The target was the anti-sigma F factor antagonist of Clostridia, possibly represented by a single domain. The site addressed by the binder, an antibody Fv, comprised several β-strands, including the N-terminal one, and the helices flanking them.

Target sequence: MVTVKIKNDNLIIKVFGELDLVVAKEFRETVDKILMDKPVKNLILDLSQVSFIDSSGLGALLGRYKLVQQKGGKMSIFGANPQVFRILDLSGVRKIIPVFQTEDLELEKRRANQ

Starting Fv: VH: QVQLQESGAEVMKPGASVKISCKATGYSITKYDMEWVKQRPGHGLEWIGEIDARFDFEYYNEKFKGKATFTADTSSNTAYMQLSSLTSEDSAVYYCARFPNADGYWGQGTTLTVSS VL: DIELTQSPATLSVTPGDSVSLSCRASQSVGGNLHWYQQKSHESPRLLIKYAKMLESGIPSRFSGSGSGTDFTLSINSVETEDFGMYFCQQNYIQPITFGGGTKLEIK

Predicted complex (target, then binder):
Amino acid sequence: MVTVKIKNDNLIIKVFGELDLVVAKEFRETVDKILMDKPVKNLILDLSQVSFIDSSGLGALLGRYKLVQQKGGKMSIFGANPQVFRILDLSGVRKIIPVFQTEDLELEKRRANQ
Amino acid sequence: QVQLQESGAEVMKPGASVKISCKATGYSITKYDMEWVKQRPGHGLEWIGEIDARFDFEYYNEKFKGKATFTADTSSNTAYMQLSSLTSEDSAVYYCARFPNADGYWGQGTTLTVSS
Amino acid sequence: DIELTQSPATLSVTPGDSVSLSCRASQSVGGNLHWYQQKSHESPRLLIKYAKMLESGIPSRFSGSGSGTDFTLSINSVETEDFGMYFCQQNYIQPITFGGGTKLEIK
Repeated sequence: MVTVKIKNDNLIIKVFGELDLVVAKEFRETVDKILMDKPVKNLILDLSQVSFIDSSGLGALLGRYKLVQQKGGKMSIFGANPQVFRILDLSGVRKIIPVFQTEDLELEKRRANQ
Repeated sequence: QVQLQESGAEVMKPGASVKISCKATGYSITKYDMEWVKQRPGHGLEWIGEIDARFDFEYYNEKFKGKATFTADTSSNTAYMQLSSLTSEDSAVYYCARFPNADGYWGQGTTLTVSS
Repeated sequence: DIELTQSPATLSVTPGDSVSLSCRASQSVGGNLHWYQQKSHESPRLLIKYAKMLESGIPSRFSGSGSGTDFTLSINSVETEDFGMYFCQQNYIQPITFGGGTKLEIK
């Protein structure tokens, strides 16, 4: 499942459970509709309640990175547990999408509140 | 065992400010967002907004911007809502809540009466 | 904002009857629709989360169905403790909104 928050021009998506085929579809459709309908350009993805990501989830993340980049915005990821973080690292996602750990929360809090 | 304990009932004059507390036990308020809800007879349940205490992000329903201000003290595991410039329209029961991601919980409610 | 419309506004039944309460969203909320019970002078109590998932400690006579825009709360064989108000809530996109409620009352 996903929940949506909007603060200034930031779209903040929190994901719960496994980011698999079903959740990836919900995530993709949610982000795409809001980027079309609302004056937001940045995507902040909270994975703190995600236990696992499969290839469908990784594809959805990368696809949304491209969409956000096309709008001139930025995408970032927070809160990945060690297993999810390793998946993001091994898949190469961390090479293109910034992934922040819990210790970096103060810095990202300032950025999101701009 | 999760519990949300709100501060006691308040009787206030128009123009004053009030601060309602919500102390969480059984979990850290940095793990789940804290929601604030207003209930008046004839107006149902109205979402005021929420605070994400981990990121210190505050999200307000447009109807309550300028009326409500959220804060949190993570060391005491307590969230706060301040209501400013009180009018009779602010007389209501106010809830803090944790909405379903996992399980959902609600405080017992704080009755606010604003009268001259 | 996503408007949630509950019907009927009032439902009068005899204990033992089975009932269905409707919640309609003005636009899709996927499965992010929740059901609450509220009795007089009490806080709302979560019954069903994510349209269909029974909350811990809630009797199995409660069930939920639907997705997108049309949702139903069902109570199989209403008991005397079930009378009160029932609200739906969407938590899909802010502002988070509630339905106006259905009052379940004794006939």

None of the binders was made or assayed, and all structures and binding effects are predictions. Numbering is sequential along each chain rather than following an antibody scheme. Binder residues are labelled heavy or light.

In the starting model, heavy D33, E50 and D52 formed salt bridges with target K5, while light CDR-L3 lay against target V4 and T30. Each variant was compared with its parent, the best design up to that point.

## Variant 1: heavy F55Y, light N91R and Y92E

Before mutation, heavy F55 packed against target F78 and L105, and light N91 grazed target T3. Light Y92 shared a backbone hydrogen bond with target V4, and both packed against and hydrogen-bonded to target T30. The variant underperformed in silico and was discarded. It could not be placed reliably on the target, leaving the cause unresolved.

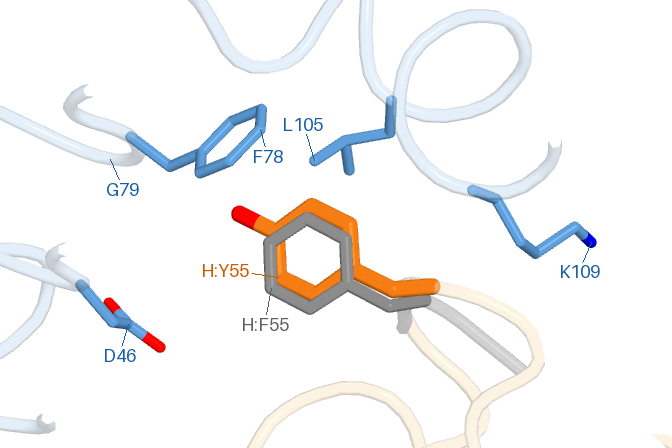
Heavy F55Y overlaid on the parent's pose, with the old side chain gray, the new one orange, and target residues including F78 and L105 blue. Throughout, dashed lines are the polar contacts of just the one model drawn; a bond that most other predictions lack is treated as absent in the text.

## Variant 2: light N32Y

Light N32, in CDR-L1, hydrogen-bonded to the backbone of target V2. With tyrosine there, the modelled interaction got weaker. No dependable pose emerged, but a bulky ring may fit poorly where a short amide reached the backbone.

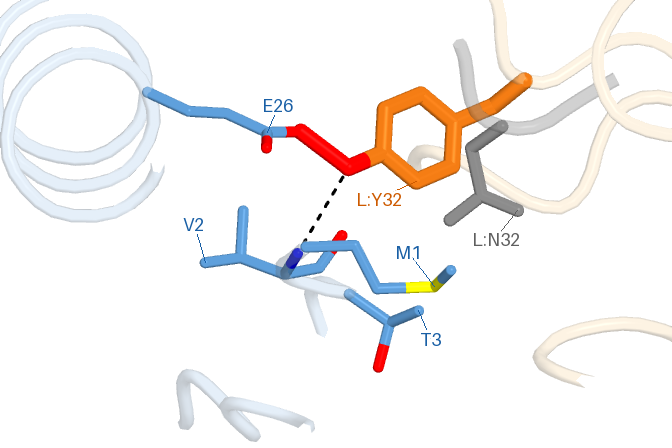
Light N32Y with target M1, V2, T3 and E26.

## Variant 3: light Y92R

Arginine replaced light Y92, the partner of target V4 and T30. The variant performed about as well as the parent in silico and was not adopted. Its binding mode was uncertain, although the result suggested that an aromatic ring was dispensable here.

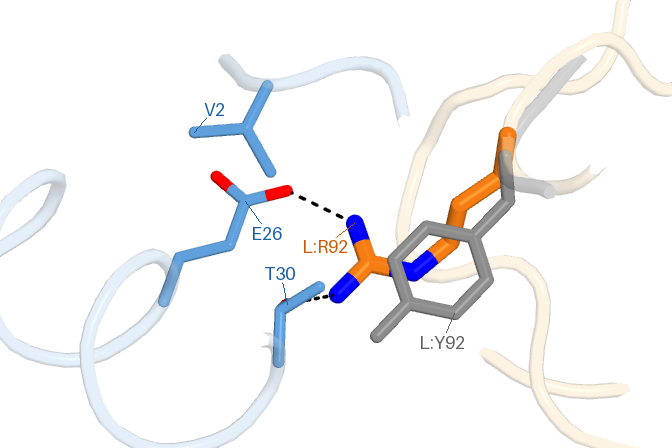
Light Y92R with target V2, E26 and T30.

## Variant 4: heavy F57E

Heavy F57, in CDR-H2, rested against target I12, K109, A112 and N113. Glutamate improved the modelled interface, and this variant became the parent. Heavy E57 still packed against target K109 and now formed a salt bridge with it, so a complementary charge probably suited this spot better than a hydrophobic ring. Elsewhere, heavy R54 and F55 gained packing against target T102, while heavy D52 lost its salt bridge to target K5.

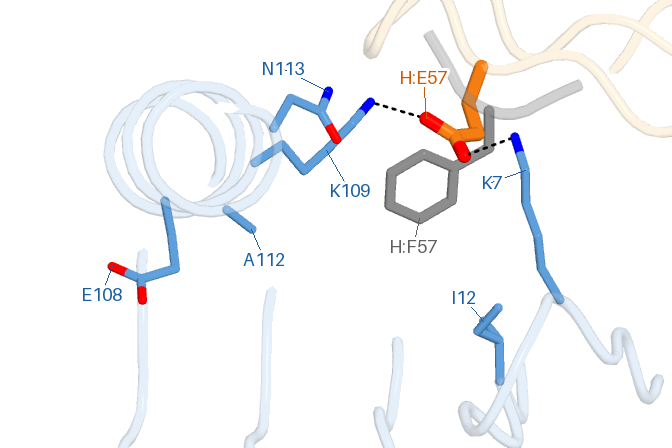
Heavy F57E with target I12, K109, A112 and N113.

## Variant 5: heavy R54K and F55N, light Y92L

Heavy R54 formed a salt bridge with target D46, hydrogen-bonded to S48 and touched T102. Heavy F55 contacted target T102, L105 and K109, and light Y92 engaged target V4 and T30. Mutating all three weakened the modelled interaction. The loss of two large rings may have contributed, but there was no trustworthy pose to support this.

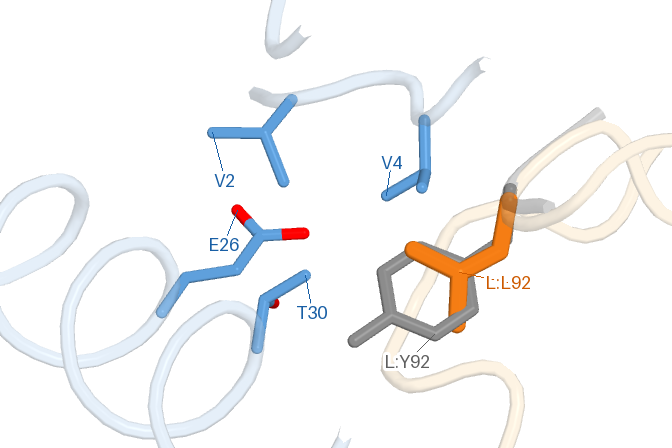
Light Y92L overlaid on the parent's pose, with target V2, V4, E26 and T30.

## Variant 6: light G30Y

Light G30, in CDR-L1, had no persistent contact with the target. The tyrosine variant outperformed the parent by a wide margin in silico and replaced it. The new ring packed against target E26 and hydrogen-bonded to E29, although heavy F55 stopped packing against target K109. Tyrosine apparently extended the interface to a stretch of helix that glycine could not reach.

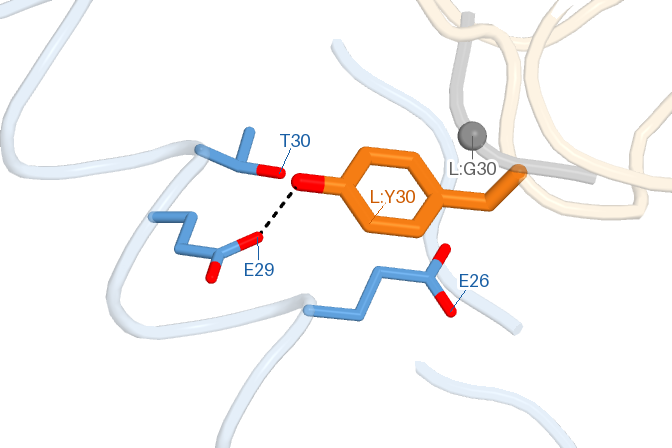
Light G30Y with target E26, E29 and T30.

## Variant 7: light Y92E

Light Y92 now packed against target V2 as well as engaging V4 and T30. When glutamate alone was introduced, the modelled interface deteriorated sharply. The new contacts could not be established, but repulsion from nearby target E26 was plausible, particularly as arginine had been tolerated in an earlier parent.

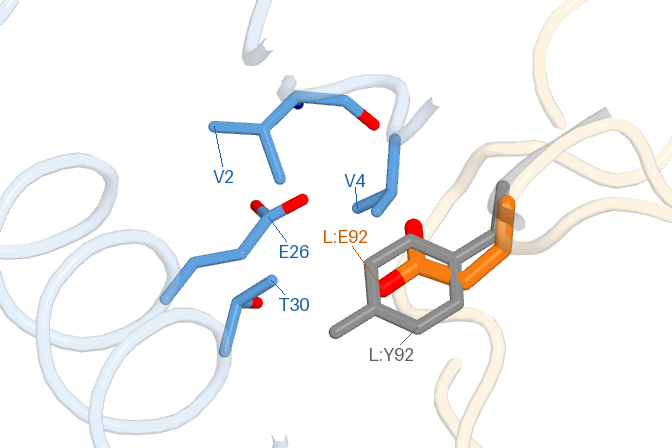
Light Y92E overlaid on the parent's pose, with target V2, V4, E26 and T30.

## Variant 8: heavy Y59G, light Y50F and I93L

Heavy Y59 lay against target K5 and K7, light Y50 against target M1, and light I93 against target V4. The combination underperformed in silico. Both conservative light-chain mutations preserved their contacts, whereas heavy G59 made no lasting contact and heavy E58 lost its backbone hydrogen bond to target K7. Removal of the heavy-chain ring was the likeliest cause, though it was not tested alone.

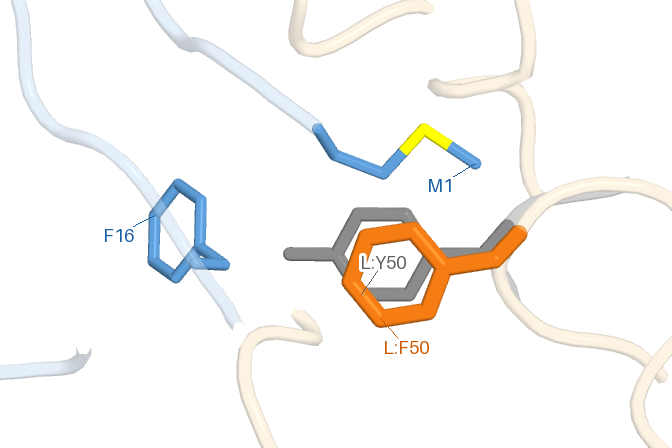
Light Y50F with target M1 and F16.

## Variant 9: heavy N101E

Heavy N101, in CDR-H3, packed against target F16. Glutamate left the modelled interaction about as strong as before, and the parent was retained. The Fv adopted a different pose, in which heavy E101 formed a salt bridge with target K5 but approached target E103. Attraction and repulsion may have offset each other.

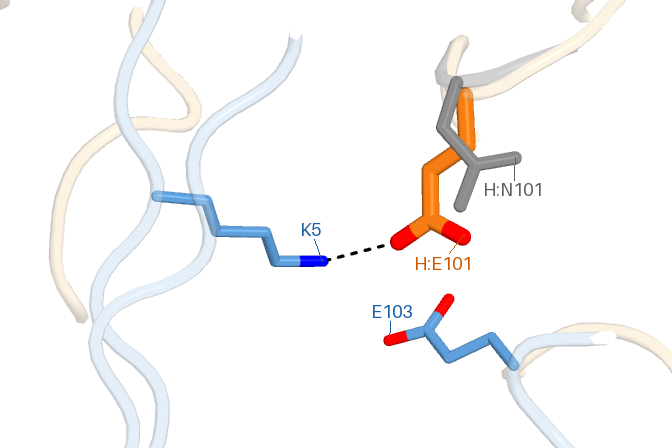
Heavy N101E with target K5 and E103, the parent overlaid on the new pose.

## Variant 10: heavy E50Y

This mutation replaced one of the acidic residues paired with target K5. The modelled interaction became much weaker. Heavy Y50 packed against the lysine but offered it no countercharge. Heavy Y59 also lost its packing against target K5, and light Q94 its backbone hydrogen bond to target V4. The salt bridge therefore seemed to help position both chains.

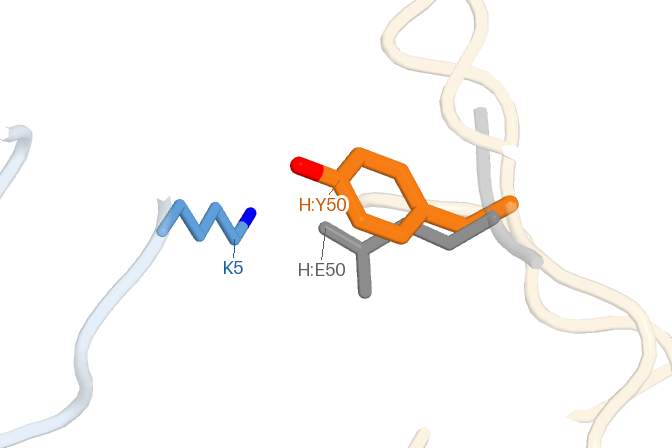
Heavy E50Y with target K5.

## Variant 11: light G31Y, N32H and I93F

Light G31 brushed target M1, light N32 hydrogen-bonded to the target V2 backbone, and light I93 packed against target V4. With all three enlarged, the variant fell far short of the parent in silico. Crowding along the target's N-terminal strand was a possible reason, though the complex was too poorly defined to show it.

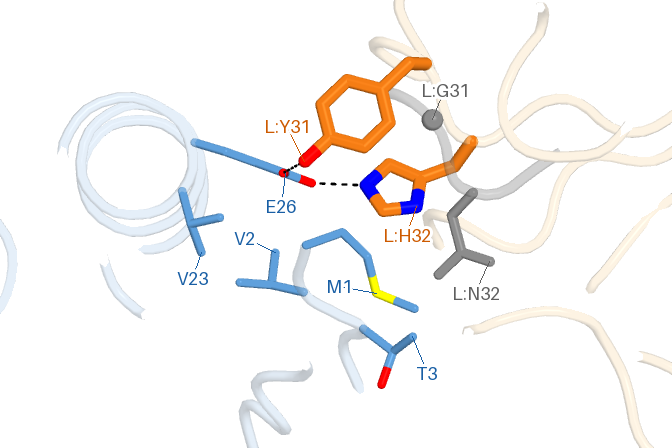
Light N32H and G31Y with target M1, V2, T3, V23 and E26.

## Variant 12: heavy R54L, light G31V and Q94V

Heavy R54 and light G31 made only glancing contact with target T102 and M1, respectively. Light Q94 shared a backbone hydrogen bond with target V4 and packed against K5. The modelled interface deteriorated severely, and no convincing pose was found. The branched valines might have disturbed the light-chain loops, but the individual effects could not be separated.

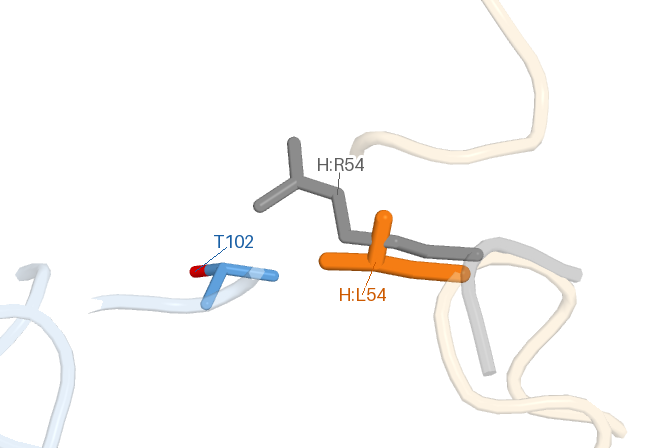
Heavy R54L overlaid on the parent's pose, with target T102.

## Variant 13: light G31K, N91E and Y92K

Light G31 and N91 only skimmed target M1 and T3, respectively, whereas light Y92 engaged target V2, V4 and T30. The modelled interaction got stronger, and all three mutations were carried forward.

Light K92 preserved the tyrosine's contacts and added a salt bridge to target E26 and a hydrogen bond to the target V2 backbone. Light K31 had no stable contact, light E91 remained marginal, and light N32 gained packing against target M1. Lysine at light 92 probably contributed most, its aliphatic stem supplying packing and its amine meeting the acidic helix, but its effect was not isolated.

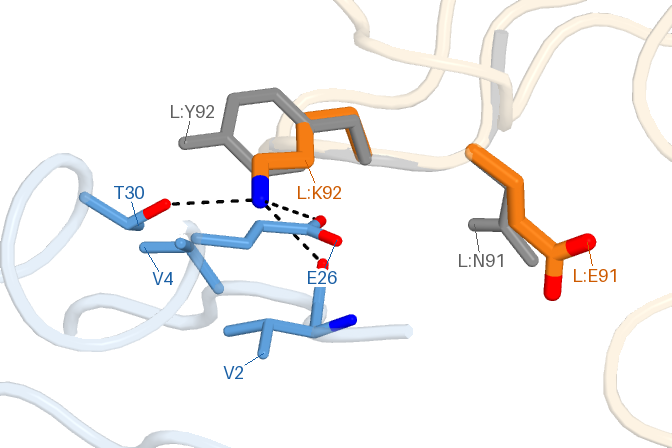
Light Y92K and N91E with target V2, V4, E26 and T30.

## Variant 14: heavy S28T, F55N and D103G

Of these residues, only heavy F55 consistently touched the target, at T102. The variant was level with the parent in silico and was not kept. Heavy N55 packed against target L105 instead, and the other two positions remained out of steady contact, suggesting that this edge of the interface could accept a smaller, polar residue.

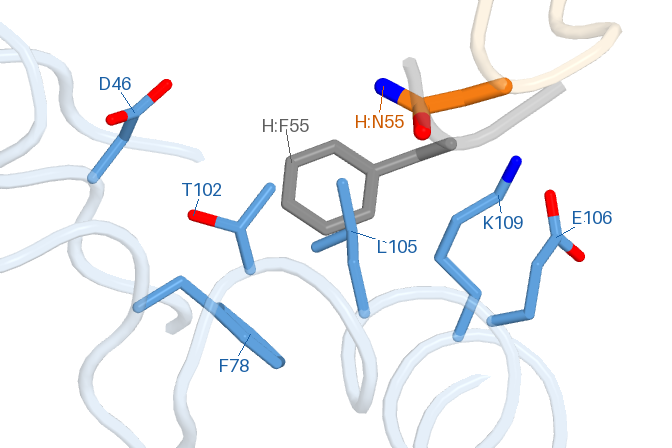
Heavy F55N with target residues including T102, L105 and E106.

## Variant 15: heavy F55N and N101E, light M53T

Heavy F55 and N101 packed against target T102 and F16, respectively, while light M53 had no regular partner. The modelled interface was neither clearly better nor worse, so the parent stood. Heavy E101 formed a salt bridge with target K14, and heavy N55 just reached target E103. The new charge pair may merely have compensated for lost packing.

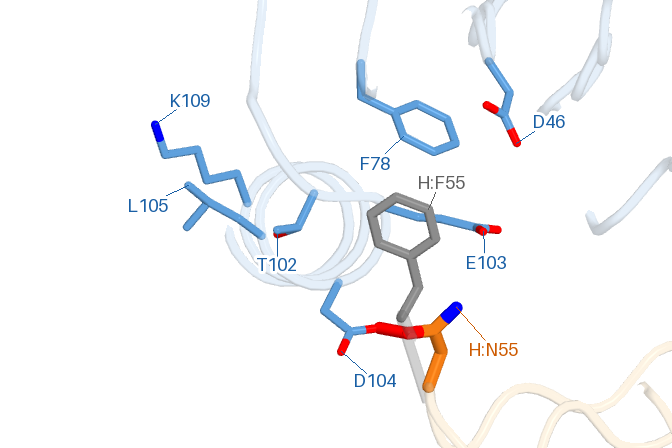
Heavy F55N with target residues including T102, E103 and L105.

## Variant 16: heavy R54S and E58M, light K92Y

Heavy R54 packed against target T102, heavy E58 made a backbone hydrogen bond to target K7, and light K92 linked target V2, V4, E26 and T30. This variant underperformed in silico. Heavy M58 kept the backbone bond, and heavy S54 only grazed target E106. The restored light Y92 lacked the salt bridge to target E26 and the hydrogen bond to V2. This was consistent with a preference for lysine, although the heavy-chain mutations may also have mattered.

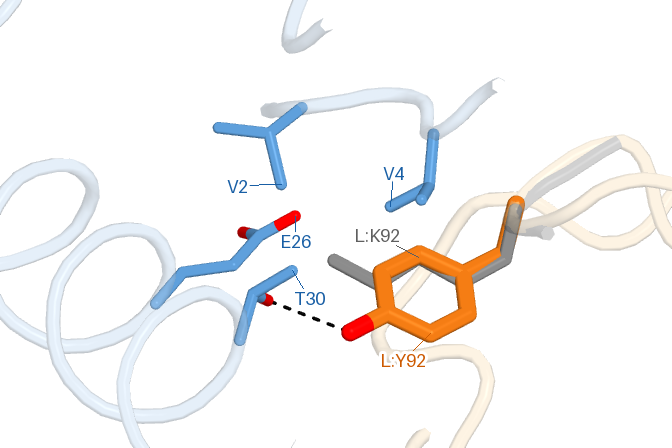
Light K92Y with target V2, V4, E26 and T30.

## Variant 17: heavy F55Y

A hydroxyl was added to heavy F55, which lay against target T102. The strength of the modelled interaction was essentially unchanged, and the parent was kept. Heavy Y55 packed against target L105 without gaining a hydrogen bond, apparently trading one contact for a comparable one.

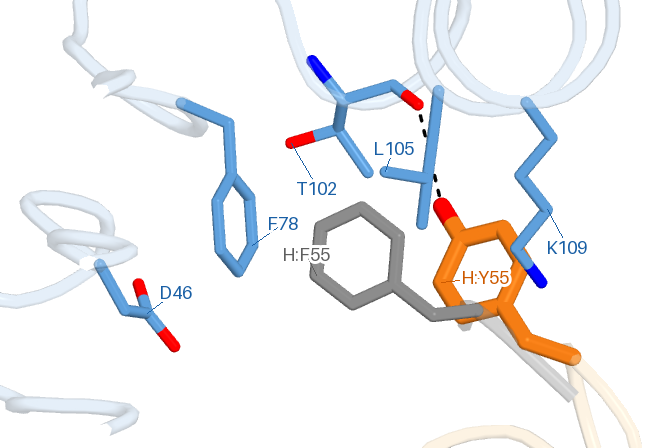
Heavy F55Y with target residues including F78, T102 and L105.

## Variant 18: light Y30D

Light Y30 packed against target E26 and hydrogen-bonded to E29. With aspartate in its place, the modelled interface deteriorated greatly. Light D30 still touched target E26 but brought a like charge close to it, and the bond to E29 disappeared. Light K92 also lost its hydrogen bond to target V2. Repulsion and shorter reach probably acted together.

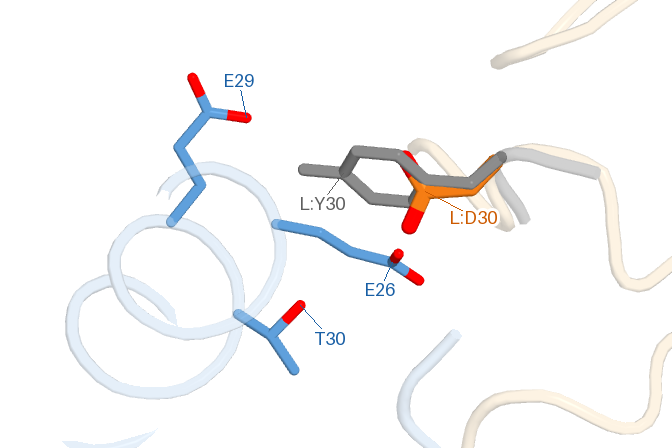
Light Y30D with target E26, E29 and T30.

## The resulting design

Variant 13 was the best design overall. It carried heavy F57E and light G30Y, G31K, N91E and Y92K, far outperformed the starting Fv in silico, and had a confidently predicted interface.

Final Fv: VH: QVQLQESGAEVMKPGASVKISCKATGYSITKYDMEWVKQRPGHGLEWIGEIDARFDEEYYNEKFKGKATFTADTSSNTAYMQLSSLTSEDSAVYYCARFPNADGYWGQGTTLTVSS VL: DIELTQSPATLSVTPGDSVSLSCRASQSVYKNLHWYQQKSHESPRLLIKYAKMLESGIPSRFSGSGSGTDFTLSINSVETEDFGMYFCQQEKIQPITFGGGTKLEIK

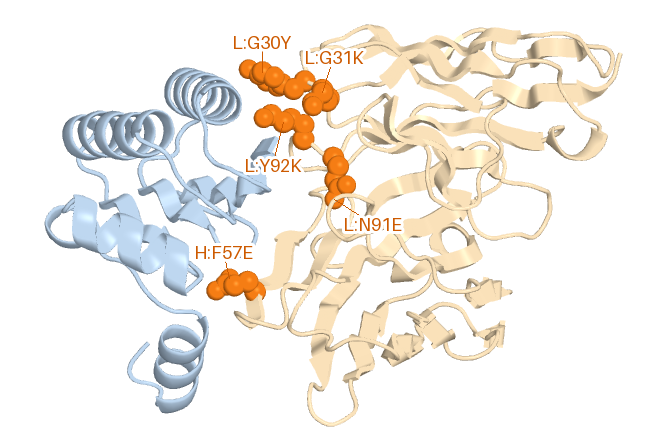
The final complex, with the target pale blue, the binder pale orange and the side chains that differ from the start as orange spheres.

## Preferences of the target

The predictions favored matching charge locally. On the heavy chain, this meant acidic residues facing lysines: heavy D33 and E50 at target K5, and heavy E57 at target K109. Opposite the acidic helix bearing target E26 and E29, they favored a hydrogen-bonding aromatic at light 30 and, less certainly, lysine at light 92, where arginine had brought no gain.

Between these regions, light K92 and Q94 paired with the backbone of target V4. Packing came from light I93 against target V4, light N32 and Y50 against target M1, and heavy Y59 against target K5 and K7. Heavy 55 and 101 tolerated substitution without predicted benefit.

The models argued most clearly against acidic residues at light 30 or 92 and against exchanging the heavy E50 salt bridge for aromatic packing. They also disfavored a bulky ring at light 32 and, on the evidence of one combined variant, removal of the heavy Y59 side chain.